# Mutating a nanobody against an antitoxin toxin-binding domain

The target is a bacterial antitoxin Xre/MbcA/ParS-like toxin-binding domain-containing protein.

Target sequence: MSVPANQVLNLQSDQTRKDLARTVAALFEKWGLSAEEQLLLLGMSPESRKVLPQYRRGERALPNAPDTLARVGYLLGIHKGLRLLFPESEALRFGWVKLRNRVLEGHTPLEVMLTDGLLGVARIARFIDFQRGQ

Starting nanobody, numbered sequentially along the chain: QVQLQESGGGLVQAGGSLRLSCAVSGSIRSLNFMDWYRQAPGKQRELVASLLGVDLTGYADSVKGRFTITRDNAKNTVYLQMNSLKPEDTAVYYCHAERMTGSGSRRSEHYWGQGTQVTVSS

All structures and mutation effects here come from computer predictions, not from measurements.

1. N32V is predicted to weaken binding sharply, so the starting nanobody remains the working design. Asn32, in the binder's CDR1, rests against the target's Thr23 and hydrogen bonds to it. With valine there, the complex can no longer be modelled with confidence. Valine has no polar side-chain atoms, which suggests that the hydrogen bond matters, though its branched shape may also fit poorly.

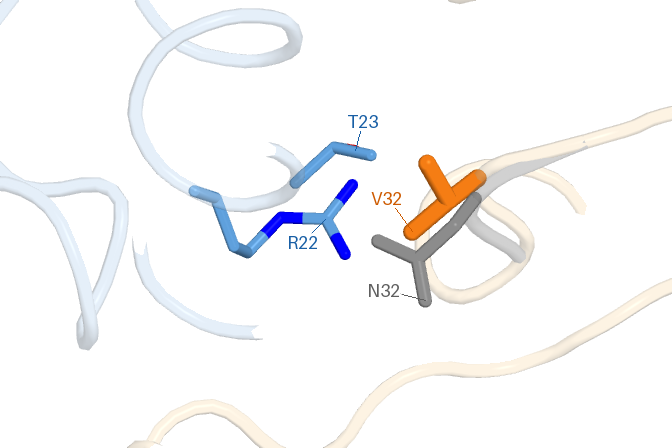
N32V is overlaid on the earlier pose near Arg22 and Thr23, with the old side chain in gray, the new one in orange and target residues in blue. These views use one predicted model apiece and draw its polar contacts as dashes; the description keeps to bonds found in a majority of the models.

2. T101D/R106F/H110M underperforms badly in silico and is dropped. All three positions are in CDR3. His110 hydrogen bonds to the target's Glu90, a bond methionine is ill suited to replace. Thr101 only grazes the target's Lys30, while Arg106 brushes Lys30, Glu90 and Phe94. The variant has no reliable placement, and the blame cannot be assigned to any one mutation.

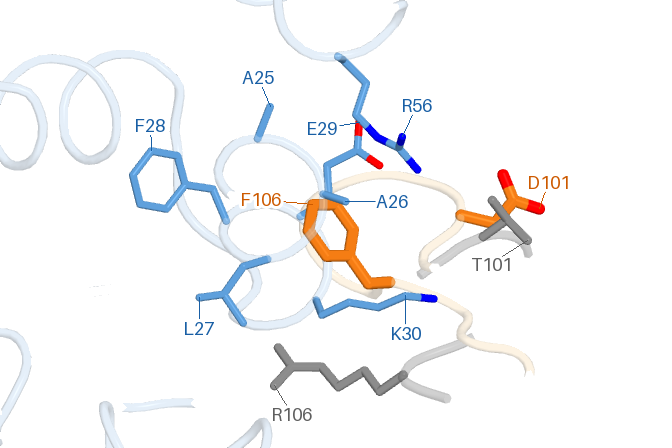
R106F and T101D are overlaid on the earlier pose, near target residues including Ala26, Leu27, Lys30 and Arg56.

3. L56G is predicted to strengthen binding and becomes the working design. Leu56, in CDR2, makes only marginal contact with the target's Leu20, and glycine makes no lasting contact. The gains appear elsewhere as the nanobody shifts: Asn32 adds a backbone hydrogen bond to the target's Thr23, Thr70 meets Val8, and Ser108 settles against Phe94. Removing the side chain, or making the backbone more flexible, may let the binder sit more comfortably.

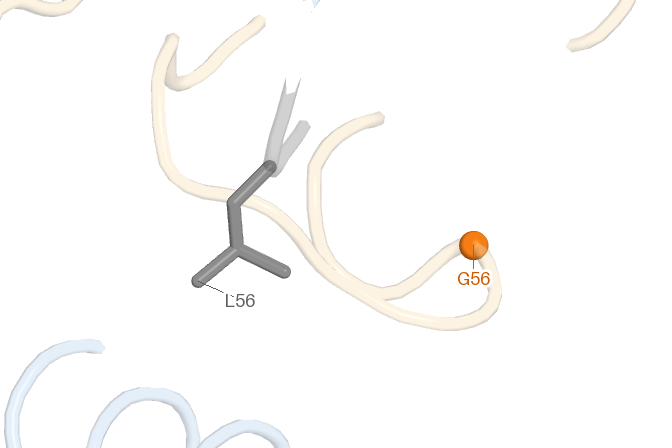
L56G is shown with the old binder overlaid on the new pose, and no target residue lies close enough to be drawn.

4. Y59D/M100F/S105T outperforms the working design in silico and replaces it. In CDR3, Met100 lies against the target's Thr23, Ala26, Leu27, Lys30 and Phe94. Phe100 trades Thr23 for His79 and keeps the rest, and its ring plausibly suits this largely nonpolar patch. Nearby, Thr105 hydrogen bonds to Lys30, including through the backbone, where serine made no stable contact. Neither residue at CDR2 position 59 holds on to the target in these models.

As the pose adjusts, the binder's Leu52 moves from Thr23 to Leu76 and Gly102 gains a backbone hydrogen bond to Lys30. The recently gained Asn32 backbone bond and Thr70 contact disappear. This comparison cannot separate the three mutations.

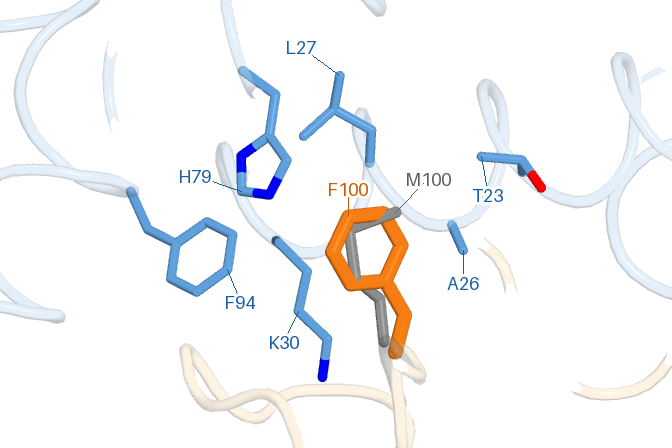
M100F is shown among the target's Thr23, Ala26, Leu27, Lys30, His79 and Phe94.

5. G56S/H96K/E98R is predicted to weaken binding greatly and is discarded. Glu98, in CDR3, forms a salt bridge with the target's Arg83 and both hydrogen bonds to and leans on His79. His96 lies at the edge of Arg83, and Gly56 has no stable partner. The variant yields no trustworthy pose. Placing two positive side chains near Arg83 could turn attraction into repulsion, although the serine may contribute too.

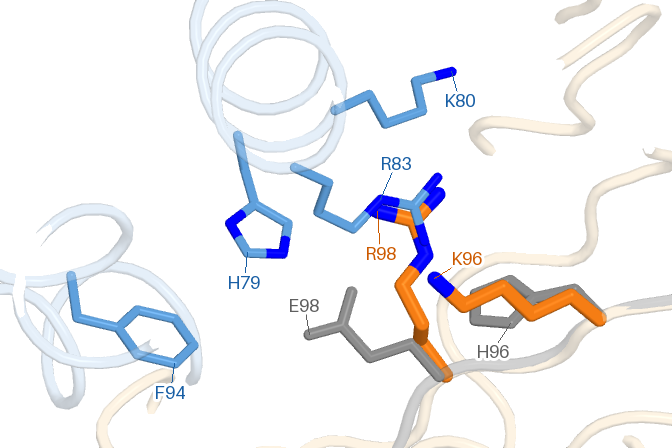
E98R and H96K are overlaid on the earlier pose beside the target's His79, Lys80, Arg83 and Phe94.

6. F100Q falls far short in silico, leaving design 4 as the working design. The binder's Phe100 nestles among the target's Ala26, Leu27, Lys30, His79 and Phe94, and with glutamine the model finds no convincing complex. A polar amide is probably a poor substitute for a broad hydrophobic surface here. As a lone mutation, this marks position 100 as important to the predicted interface.

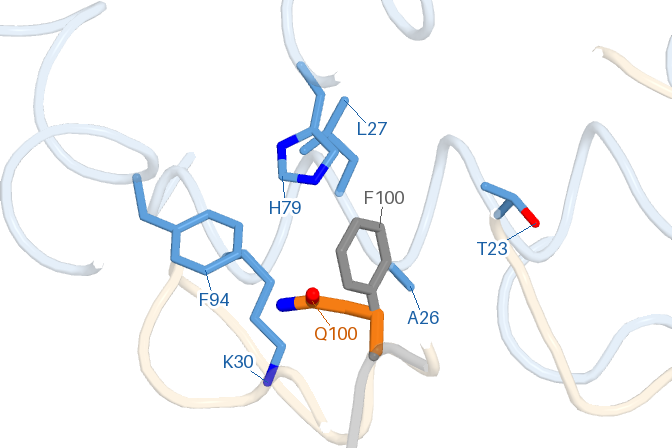
F100Q is overlaid on the earlier pose amid the target's Thr23, Ala26, Leu27, Lys30, His79 and Phe94.

7. R107Y leaves predicted binding about the same and is not kept. Like arginine, tyrosine at this CDR3 position lies against the target's Glu90 and preserves a backbone hydrogen bond to Lys30. The pose moves, and the binder's Leu52 loses touch with Leu76. The positive charge at 107 seems dispensable, as might be expected when the hydrogen bond comes from the main chain.

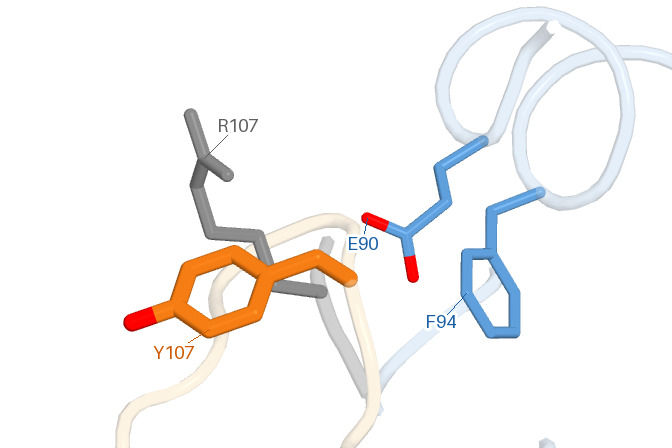
R107Y is shown next to the target's Glu90 and Phe94.

8. L51F/G102Y/R107E is predicted to strengthen binding, and all three mutations are carried forward. In CDR3, Tyr102 gives up glycine's backbone hydrogen bond to the target's Lys30 but lies against Arg56, a pairing that often suits aromatic rings. Glu107 loses the Glu90 contact yet retains the backbone bond to Lys30. In CDR2, Leu51 had skimmed the target's Leu9, while Phe51 has no persistent contact. Elsewhere, the binder's Leu52 reaches Lys80, and Thr101 gains a hydrogen bond to Lys30 as Thr105 loses one. For now, the credit belongs to the set.

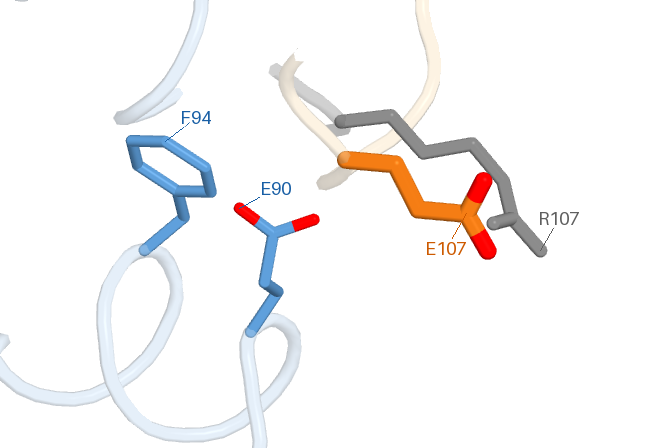
R107E is shown alongside the target's Glu90 and Phe94.

9. S50Y/E98H/T101Q underperforms by a wide margin in silico and is set aside. Ser50, in CDR2, sits at the fringe of the target's Lys80 and Arg83, where tyrosine may be too bulky. Histidine at 98 removes the negative charge that pairs with Arg83, and glutamine replaces the short Thr101 side chain that hydrogen bonds to Lys30. With the binder's placement now uncertain, any of these could be responsible.

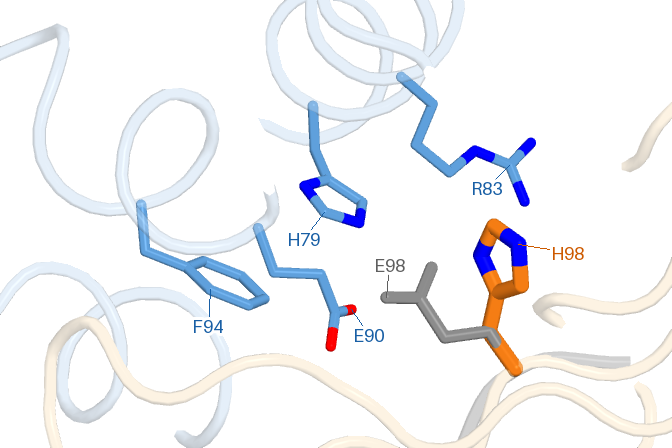
E98H is overlaid on the earlier pose near the target's His79, Arg83, Glu90 and Phe94.

10. G53P is predicted to weaken binding, so design 8 stays. Gly53, in CDR2, lightly touches the target's Thr16 and Leu20, whereas proline has no sustained contact. The binder's Phe33 gains contact with Lys80 and Ser108 adds a hydrogen bond to Glu90, but framework residue Leu47 loses Lys80. These exchanges do not clearly explain the decline. Proline may restrict a loop shape that glycine allows.

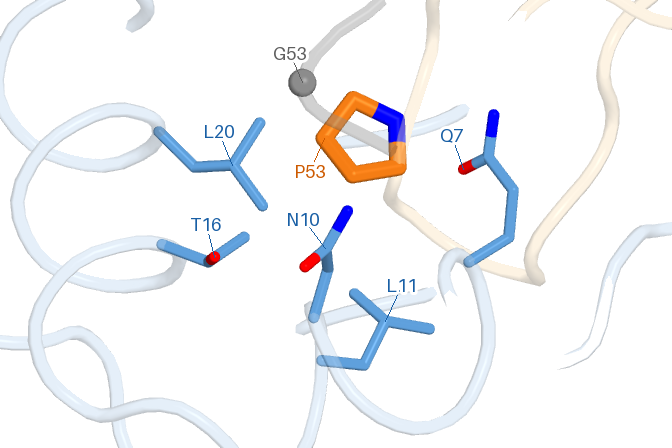
G53P is shown with the old binder overlaid on the new pose, near the target's Gln7, Asn10, Leu11, Thr16 and Leu20.

11. F51L underperforms in silico, and phenylalanine is retained. The restored leucine touches the target's Gln7, while Phe51 has no regular target partner, but the binder's Leu47 again loses Lys80. Because this reverses just one mutation from design 8, it shows that Phe51 helps in this background. The benefit is probably indirect, perhaps through support of the CDR2 loop.

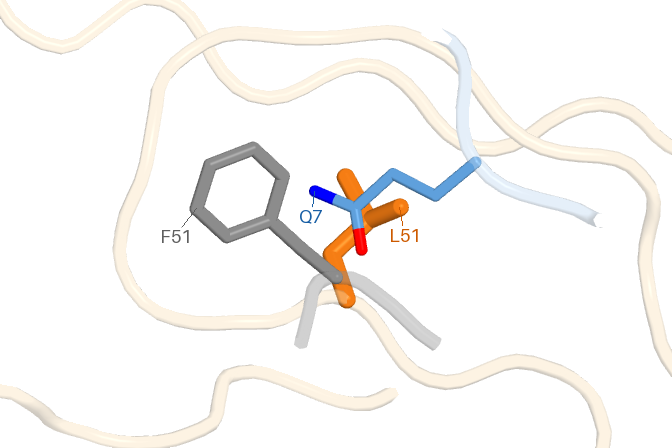
F51L is shown beside the target's Gln7.

12. F33Y/S50E/F100L is predicted to weaken binding substantially and is not adopted. In CDR1, Tyr33 keeps phenylalanine's contacts with the target's Thr23, Leu76 and His79, adding Lys80 and a hydrogen bond to the Leu76 backbone. Glu50 forms a salt bridge with Lys80. However, Leu100 holds only Ala26, Leu27 and Phe94, losing Lys30 and His79, and the shifted pose separates the binder's Leu47 from Lys80. Leucine may fill the patch too poorly, though its effect is not isolated. New polar bonds evidently do not guarantee a better prediction.

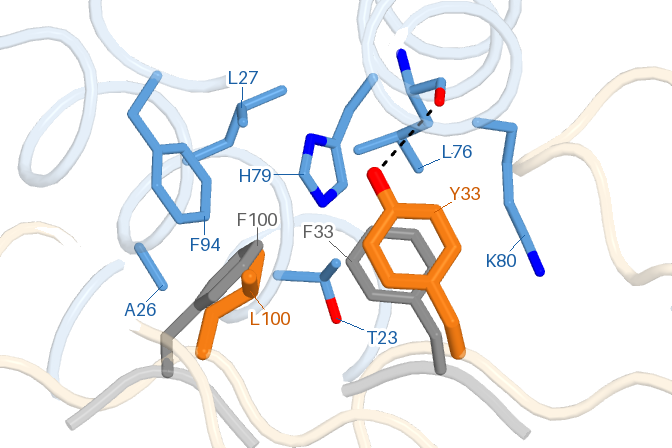
F100L and F33Y are shown with the target's Thr23, Ala26, Leu27, Leu76, His79, Lys80 and Phe94.

13. D35R/Y102L/R106W underperforms heavily in silico and is rejected. In the working design, Asp35 in CDR1 forms a salt bridge with the target's Arg83, Tyr102 lies against Arg56, and Arg106 against Phe94. The variant docks differently: Arg35 pairs with Asp19, Leu102 skims Gly73 and Tyr74, and Trp106 meets Leu20 and Leu69. Reversing the charge opposite Arg83 could have displaced the nanobody, but the CDR3 mutations may share responsibility.

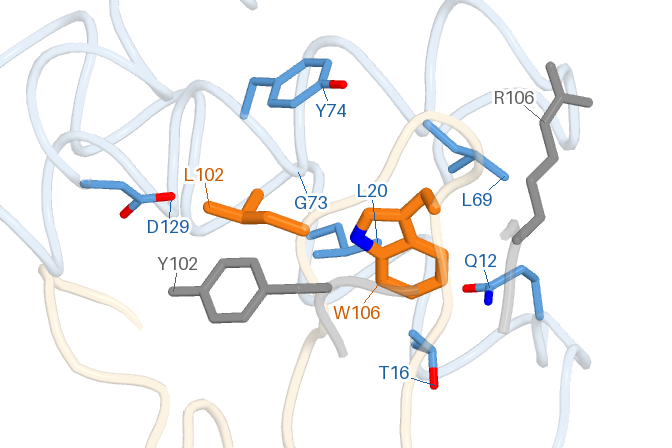
R106W and Y102L are shown with the old binder overlaid on the new pose, near target residues including Leu20, Leu69, Gly73 and Tyr74.

14. With D55I/D59Q/T101D, predicted binding weakens steeply, and the working design stands. In CDR2, Asp55 only brushes the target's Asn6, Gln7 and Leu9, but Asp59 by now forms a salt bridge with Lys80 that neutral glutamine cannot reproduce. Thr101 hydrogen bonds to Lys30. No dependable pose emerges. Every replacement of Thr101 has fared badly, though always alongside other mutations, so its importance remains uncertain.

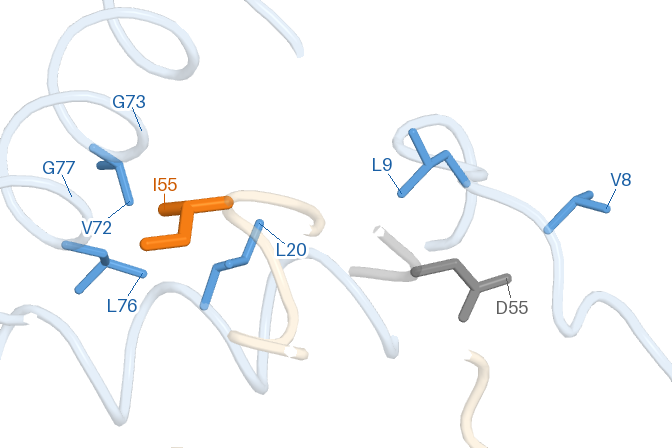
D55I is overlaid on the earlier pose near target residues including Val8, Leu9, Leu20 and Leu76.

15. E98W is predicted to weaken binding severely and is not carried forward. Tryptophan cannot reproduce Glu98's salt bridge with the target's Arg83, may disrupt its hydrogen bond to His79, and leaves the binder without a credible placement. Glutamate is favored even though the target's negatively charged Glu90 lies close by. Together with the arginine and histidine variants, this lone mutation suggests that the site needs an acidic side chain of modest size.

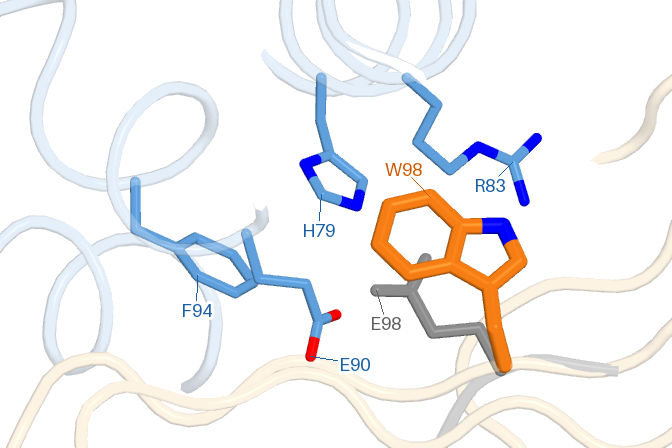
E98W is overlaid on the earlier pose among the target's His79, Arg83, Glu90 and Phe94.

The best overall is design 8, carrying L51F/L56G/Y59D/M100F/G102Y/S105T/R107E. Its interface is modelled with confidence, and it far outperforms the starting nanobody in silico.

Final sequence: QVQLQESGGGLVQAGGSLRLSCAVSGSIRSLNFMDWYRQAPGKQRELVASFLGVDGTGDADSVKGRFTITRDNAKNTVYLQMNSLKPEDTAVYYCHAERFTYSGTRESEHYWGQGTQVTVSS

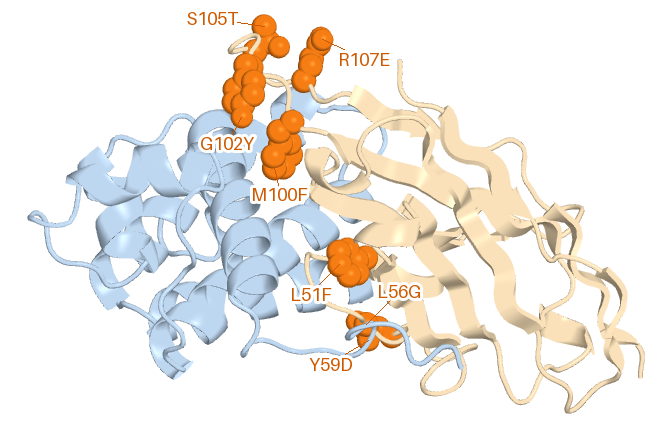
The final complex is shown with the target in pale blue, the binder in pale orange and the side chains that differ from the start as orange spheres.

Against this target, the predictions favor a large hydrophobic residue at binder position 100, with phenylalanine covering the target's Ala26, Leu27, Lys30, His79 and Phe94. They also favor acidic side chains facing the target's positive charges: Glu98 and Asp35 at Arg83, and Asp59 at Lys80. Asn32 supplies a polar partner for Thr23. Single mutations support positions 32, 98 and 100 most directly.

Around this core, the best model has CDR3 hydrogen bonding to the target's Lys30 and Glu90, Tyr102 against Arg56, and the binder's Arg29 and Arg71 paired with Asp19. In CDR2, the predictions prefer Phe51, Gly53 and Gly56 despite their scant direct contact, while position 107 appears tolerant. They disfavor valine at 32, proline at 53, a polar amide at 100, and designs that strip away or reverse the negative charges facing Arg83.